The target is riboflavin kinase from Methanosphaera, an enzyme that phosphorylates riboflavin. Its site combines hydrophobic side chains with loops offering charged groups and exposed backbone, and the binder is a three-helix protein of 70 residues. Every structure and binding outcome here comes from computation, not from measurement.

Target sequence: MLSFEGKVSSGLQKAGQFMEKEVYKKQYLDKLGFIPYHGTLNIKLSNNITLNLDNLHDKLKRIHGNGSFGDVLFLEAYLSTIDEKITKKGAILFPVKTVYDTDTLEYVSSEKLRDTLNLKDGDKVIIKIEK

Starting binder: MSEEEREERLVLRNIIKFLVINLVEGGEANPETLLSVASRMNPLEKEIFFDTAGKYGFSEEDVEAARAAQ

Here is the predicted structure of the unmutated complex.
């Protein structure tokens, strides 16, 4: 697994604003395996990350929008507390039309992670991606 | 360029942009950081990293020297 450390942040919900739209919901269930909670967790990456994401195209999946709503690329991942005692399956979202306008990663789970993991702004988390 | 490569580059540019901005804001826009960070990247990520570093606050001379040292 590859790991990224980051901090919970407040930020714009570029993907999160549209999570509950019907155009997206069924595709998330089919392609990701759960219906996402209707908000994303914003994460500001640490300076000490290691990338080395070989064959990223094999791991990326796409949610198709329509004329009003853009496509979303996603990368399946796991998010854990900094002590690594609790890990939640999810995905990193990359809304294709707005990804360059964001300053944080948006992470989605079936749960509201701020509540279930008791996360506040500035709290450290670990995102893990399978090789 | 294939659509898969375009998607891959879009995602990597996004992630690497956040990394570069954080390094610059943290006062780490220096040649040693360029080499250290690049050493943890694959060839495509390195290409994008050096392009991005020059755009967001690293010295172009330092970036080109680091690129040549690869």
């Amino acid at each position: 697994m590859l790991s990224f450390e980051g901090k919970v942040s407040s930020g714009l919900q570029k993907a999160g604003q549209f999570m509950e739209k019907e155009v997206y919901k069924k595709q998330y269930l089919d392609k990701l395996g759960f219906i996402p909670y209707h908000g994303t967790l914003n994460i500001k990456l640490s300076n000490n990350i290691t990338l080395n994401l070989d064959n990223l195209h094999d791991k990326l999946k796409r949610i198709h929008g329509n004329g009003s709503f853009g496509d979303v690329l996603f990368l399946e991942a796991y998010l854990s507390t900094i002590d690594e005692k609790i890990t939640k399956k999810g995905a990193i979202l990359f809304p294709v039309k707005t990804v360059y306008d964001t300053d944080t990663l948006e992470y989605v789970s079936s749960e509201k992670l701020r509540d279930t993991l008791n996360l506040k702004d500035g709290d450290k988390v670990i995102i893990k991606i399978e090789k | 360029m294939s659509e898969e490569e375009r998607e891959e580059r879009l995602v990597l540019r996004n992630i690497i942009k956040f990394l570069v901005i954080n390094l610059v804001e943290g006062g780490e826009a220096n040649p040693e950081t360029l080499l250290s960070v690049a050493s943890r990247m694959n060839p495509l990520e390195k290409e994008i990293f050096f392009d991005t570093a020059g755009k967001y606050g690293f010295s172009e001379e330092d970036v080109e020297a680091a690129r040549a040292a690869q």

Mutations are always in the binder. Each mutant is built on the running best, initially the starting binder, and replaces it only by coming out ahead.

Problem: Binder F18, on the first helix, rests against target T102, D103, T104 and L105. What does F18Y do?

Solution: The prediction is about level, so F18 stays. Tyrosine keeps those contacts, reaches target L45 and hydrogen bonds to the backbone of target T102 and T104. The cost of taking its hydroxyl out of water may offset these bonds.

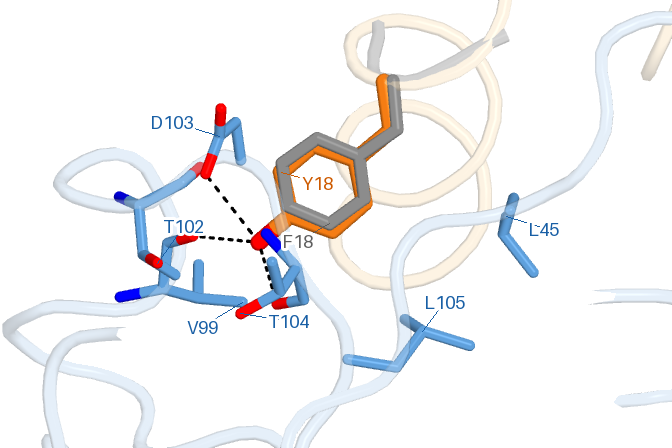
F18Y beside target T102, D103, T104 and L105, with the old side chain gray, the new one orange and target residues blue. Only one of the repeated predictions is pictured each time, with dashes for its possible hydrogen bonds; a bond that most other predictions lack is treated as absent in the text.

Problem: Binder L10 touches target V99 and Y100, while binder N14 hydrogen bonds to that valine's backbone. How does L10A with N14E fare?

Solution: It comes out behind in the prediction. The pose shifts, binder A10 touches only target Y100, and binder E14 lacks the backbone bond. Reduced packing or a charge beside hydrophobic residues could be responsible.

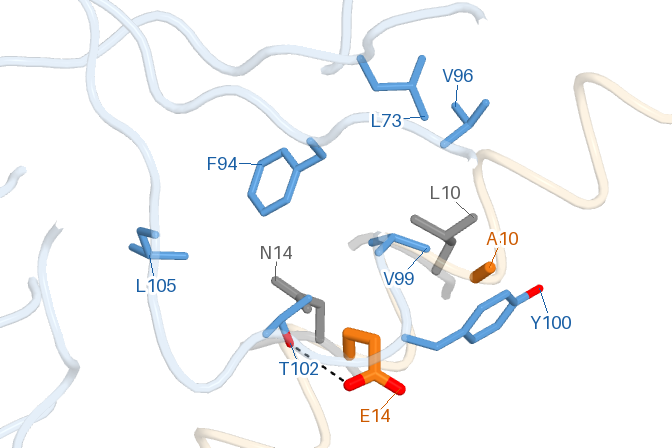
L10A and N14E near target V99 and Y100.

Problem: Binder R40, on the second helix, lies against target T50, and binder F18 against target T102 through L105. What if R40V accompanies F18Y?

Solution: The pair falls behind in the prediction. Binder V40 only grazes the target, and binder Y18 misses target T104 and L105. Since F18Y alone changes little, suspicion falls on R40V or the combination.

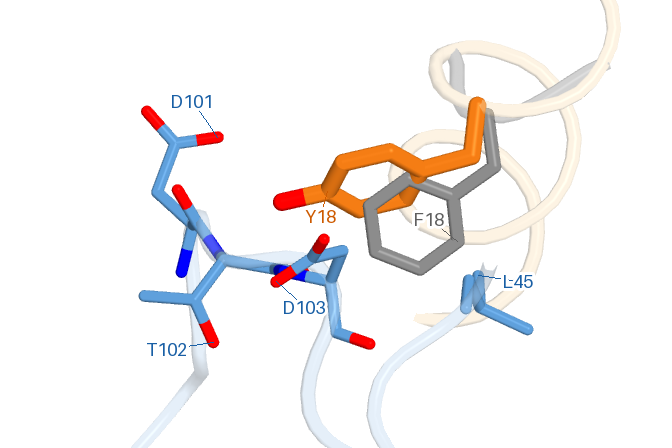
F18Y near target L45, T102 and D103, with the old binder laid onto the new pose.

Problem: Binder V11 nestles among target L56, L60 and F94, while binder loop residue M41 brushes target L51 and N52. What follows from V11Q with M41Y?

Solution: This mutant comes out far behind, with no reliable predicted pose. A polar amide in a hydrophobic patch is a plausible cause, though the tyrosine may contribute.

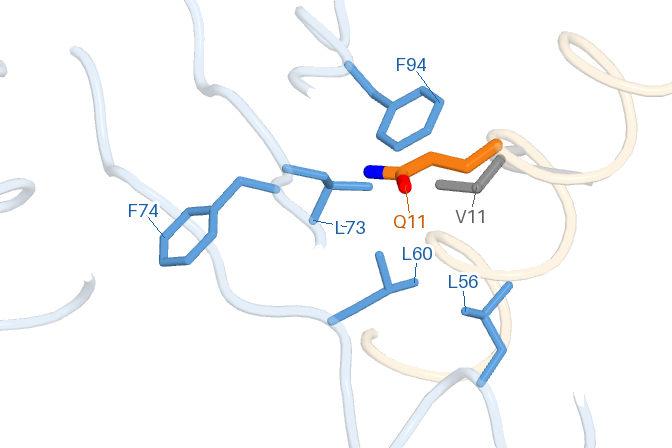
V11Q among target L56, L60 and F94, with the mutant laid onto the earlier design's pose.

Problem: Binder I15, on the first helix, contacts target L51 and F94. How does I15A compare?

Solution: It lands far behind, and the prediction cannot place the binder with confidence. A lone methyl group probably leaves this hydrophobic space unfilled.

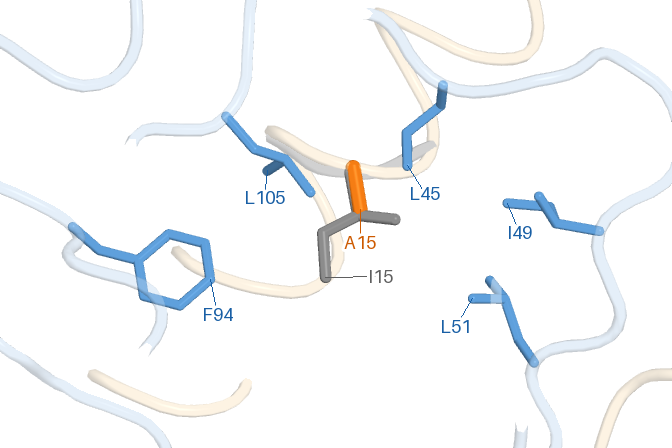
I15A near target L51 and F94, with the mutant laid onto the earlier design's pose.

Problem: Binder L10 still lies against target V99 and Y100. What does L10M change?

Solution: The predicted standing hardly moves, and leucine remains. Methionine contacts target L73 and V96 instead, apparently trading one hydrophobic surface for another of similar worth.

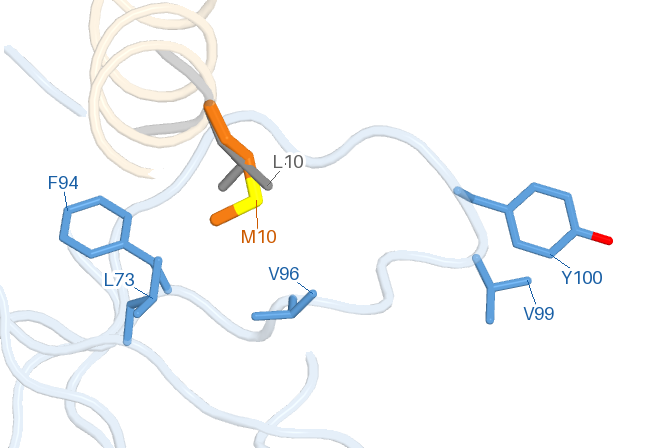
L10M among target L73, V96, V99 and Y100.

Problem: Binder I15 again sits against target L51 and F94. What about I15L?

Solution: The two are roughly tied in the prediction, so isoleucine stays. Leucine keeps target F94 but loses target L51. Set beside alanine, this suggests that hydrophobic bulk matters more here than exact branching.

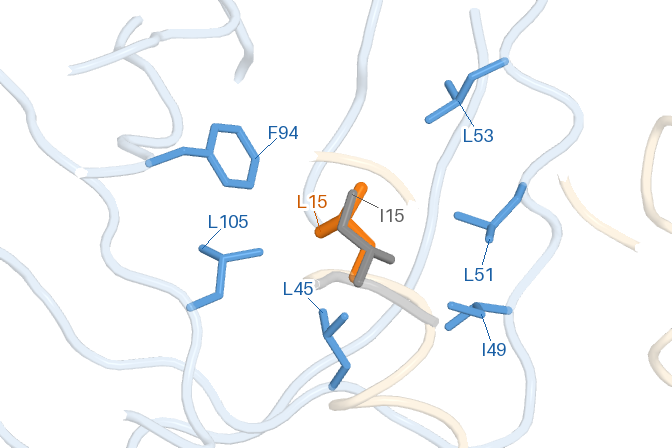
I15L near target L51 and F94.

Problem: Binder K17, on the first helix, hydrogen bonds to the backbone of target Y100. Does K17R make a difference?

Solution: It comes out ahead in the prediction and becomes the running best. Arginine lies against target Y100, bonds to the backbone of target V99 and T102, and forms a salt bridge with target D103. Its broad guanidinium group likely suits a loop with several acceptors.

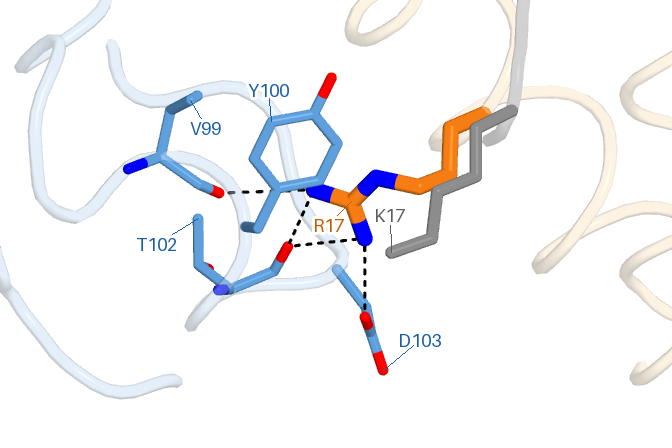
K17R beside target V99, Y100, T102 and D103.

Problem: Binder L10 now touches target V96 and Y100, and binder N14 touches target V99 and Y100. How does L10F with N14A fare?

Solution: The prediction puts it ahead, and both mutations are carried forward. The ring spans target L73, V96, V99 and Y100, while alanine adds contact with target F94. A large and a small nonpolar residue one turn apart may fit well together, but neither is tested alone.

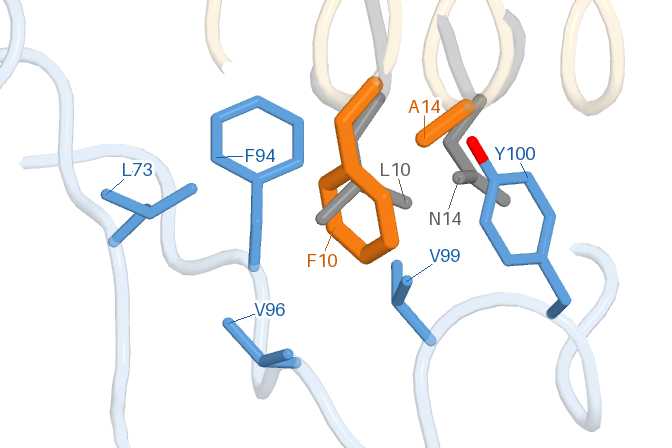
L10F and N14A among target L73, F94, V96, V99 and Y100.

Problem: Binder R13 leans on target Y100, and binder R40 now hydrogen bonds to the backbone of target N47, I49 and L51. What happens with R13K and R40M?

Solution: The mutant drops far behind in the prediction. Lysine finds no lasting contact, and methionine touches target T50 without those bonds. Arginine's reach and hydrogen bonding may matter at either position.

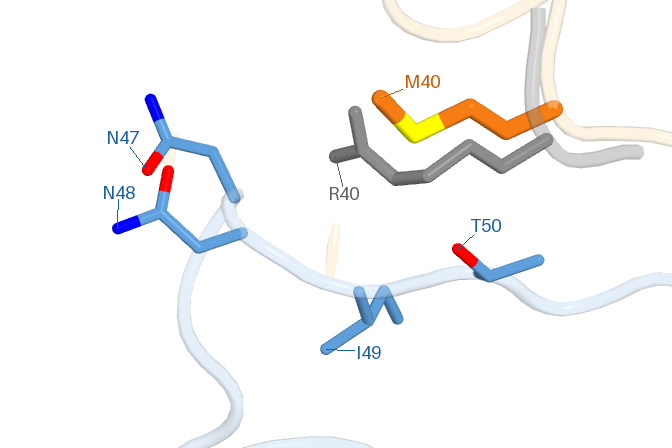
R40M near target N47, I49 and T50.

Problem: Binder L23 and V37, on the first and second helices, both touch target N47. How does L23H with V37N compare?

Solution: It comes out far behind in the prediction. Neither new residue holds a contact, and binder R17 loses its salt bridge to target D103. Nonpolar packing may be useful here even though the partner is polar.

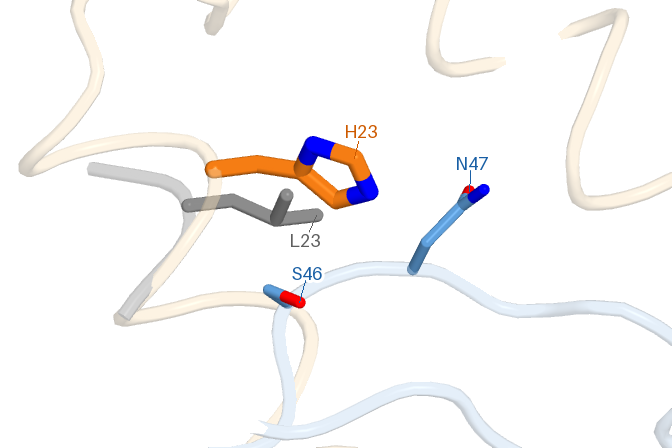
L23H beside target S46 and N47.

Problem: Binder E3 skims target R62, while binder loop residue N42 touches target N52 and hydrogen bonds to target D54. What do E3D and N42Y do?

Solution: Little changes in the prediction, and neither is kept. Aspartate has no stable partner. Binder Y42 lies against target N52 and D54 and bonds through its backbone to target L51 and N52, perhaps compensating for the lost bond.

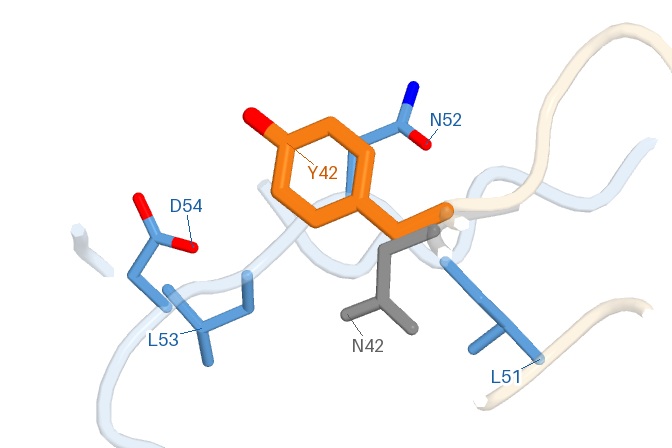
N42Y beside target L51, N52 and D54.

Problem: Binder E8 touches target L56 and hydrogen bonds to its backbone. What is the effect of E8G?

Solution: The prediction is about even, so glutamate remains. Glycine scarcely reaches target L56, H57 and L60, which suggests that the original contacts contribute little.

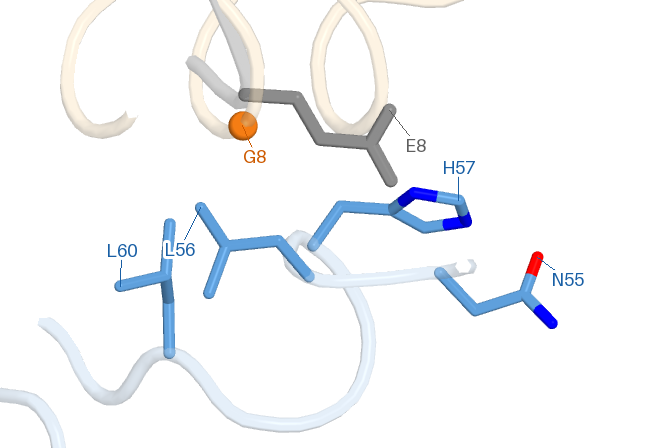
E8G near target L56, H57 and L60.

Problem: Binder F18 now contacts target L45, V99 and T102 through L105. Where does F18V land?

Solution: It lands ahead in the prediction and becomes the running best. Valine retains target L45, D103, T104 and L105. Binder N22 gains a bond to the backbone of target D103, and binder E25 a salt bridge with target K44, so the smaller residue may let this end of the helix settle better.

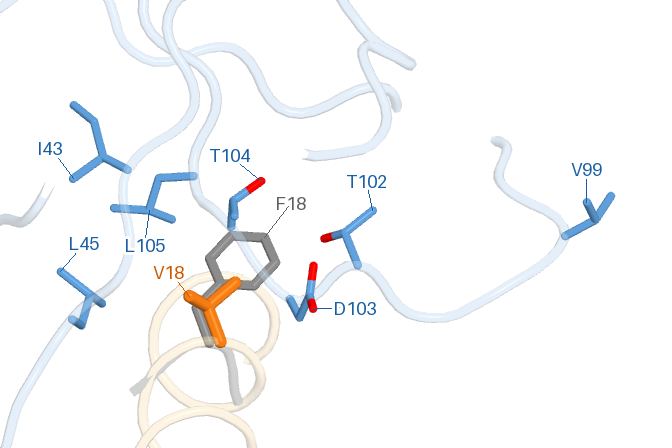
F18V among target L45, D103, T104 and L105.

Problem: Binder V18 touches target L45 and D103 through L105. Binder E45, on the third helix, touches target L51 and N52 and bonds to the backbone of target N52 and L53. How does V18L with E45L fare?

Solution: The pair comes out behind in the prediction. Binder L18 keeps the same partners, while binder L45 retains only target L51. Awkward leucine shapes or the lost bonds might explain it, but the mutations are not separated.

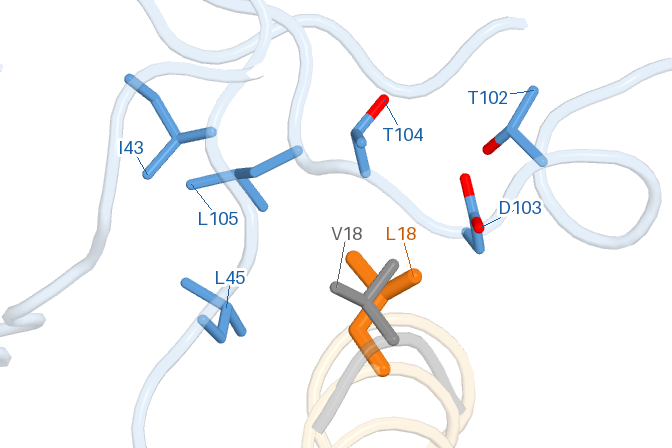
V18L among target L45, D103, T104 and L105.

Problem: Binder E3 now forms a salt bridge with target R62, and binder E45 still engages target L51, N52 and L53. What about E3Y with E45A?

Solution: This mutant comes out ahead in the prediction, and both mutations are kept. Tyrosine hydrogen bonds to target R62, while alanine and binder M41 touch target L51. The glutamate's bonds to the target backbone thus seem dispensable, although either mutation could supply the gain.

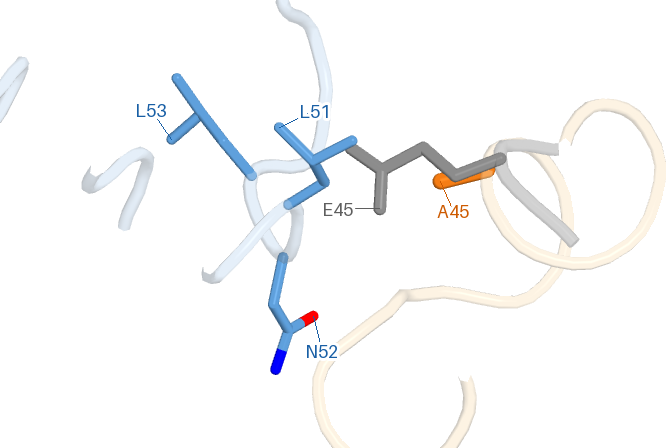
E45A beside target L51, N52 and L53.

That mutant is the overall best, far ahead of the start in the prediction and with a confidently modelled interface. It carries E3Y, L10F, N14A, K17R, F18V and E45A.

Final binder: MSYEEREERFVLRAIIRVLVINLVEGGEANPETLLSVASRMNPLAKEIFFDTAGKYGFSEEDVEAARAAQ

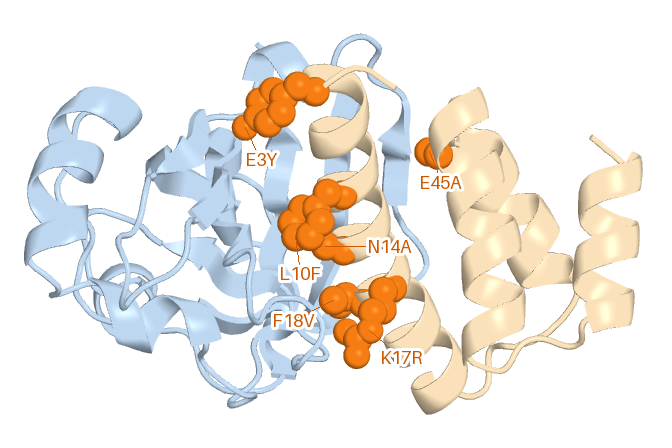
The whole final complex, with the target pale blue, the binder pale orange and side chains that differ from the start as orange spheres.

The predictions favor a binder whose first helix presents a well-fitted hydrophobic face. That means valine at binder position 11 and isoleucine or leucine at 15, both against target F94, with phenylalanine at 10 paired with alanine at 14 near target V99. Compact valine is preferred to a ring at binder position 18, and arginine to lysine at 17, where it bonds to the target's loop backbone. Toward the edges, tyrosine at binder position 3 together with alanine at 45 is favored.

The predictions argue most directly against shrinking binder I15 to alanine. Paired mutations give less certain warnings against polar residues at binder positions 11, 23 and 37, alanine at 10 with glutamate at 14, leucines at both 18 and 45, and replacing the arginines at 13 and 40.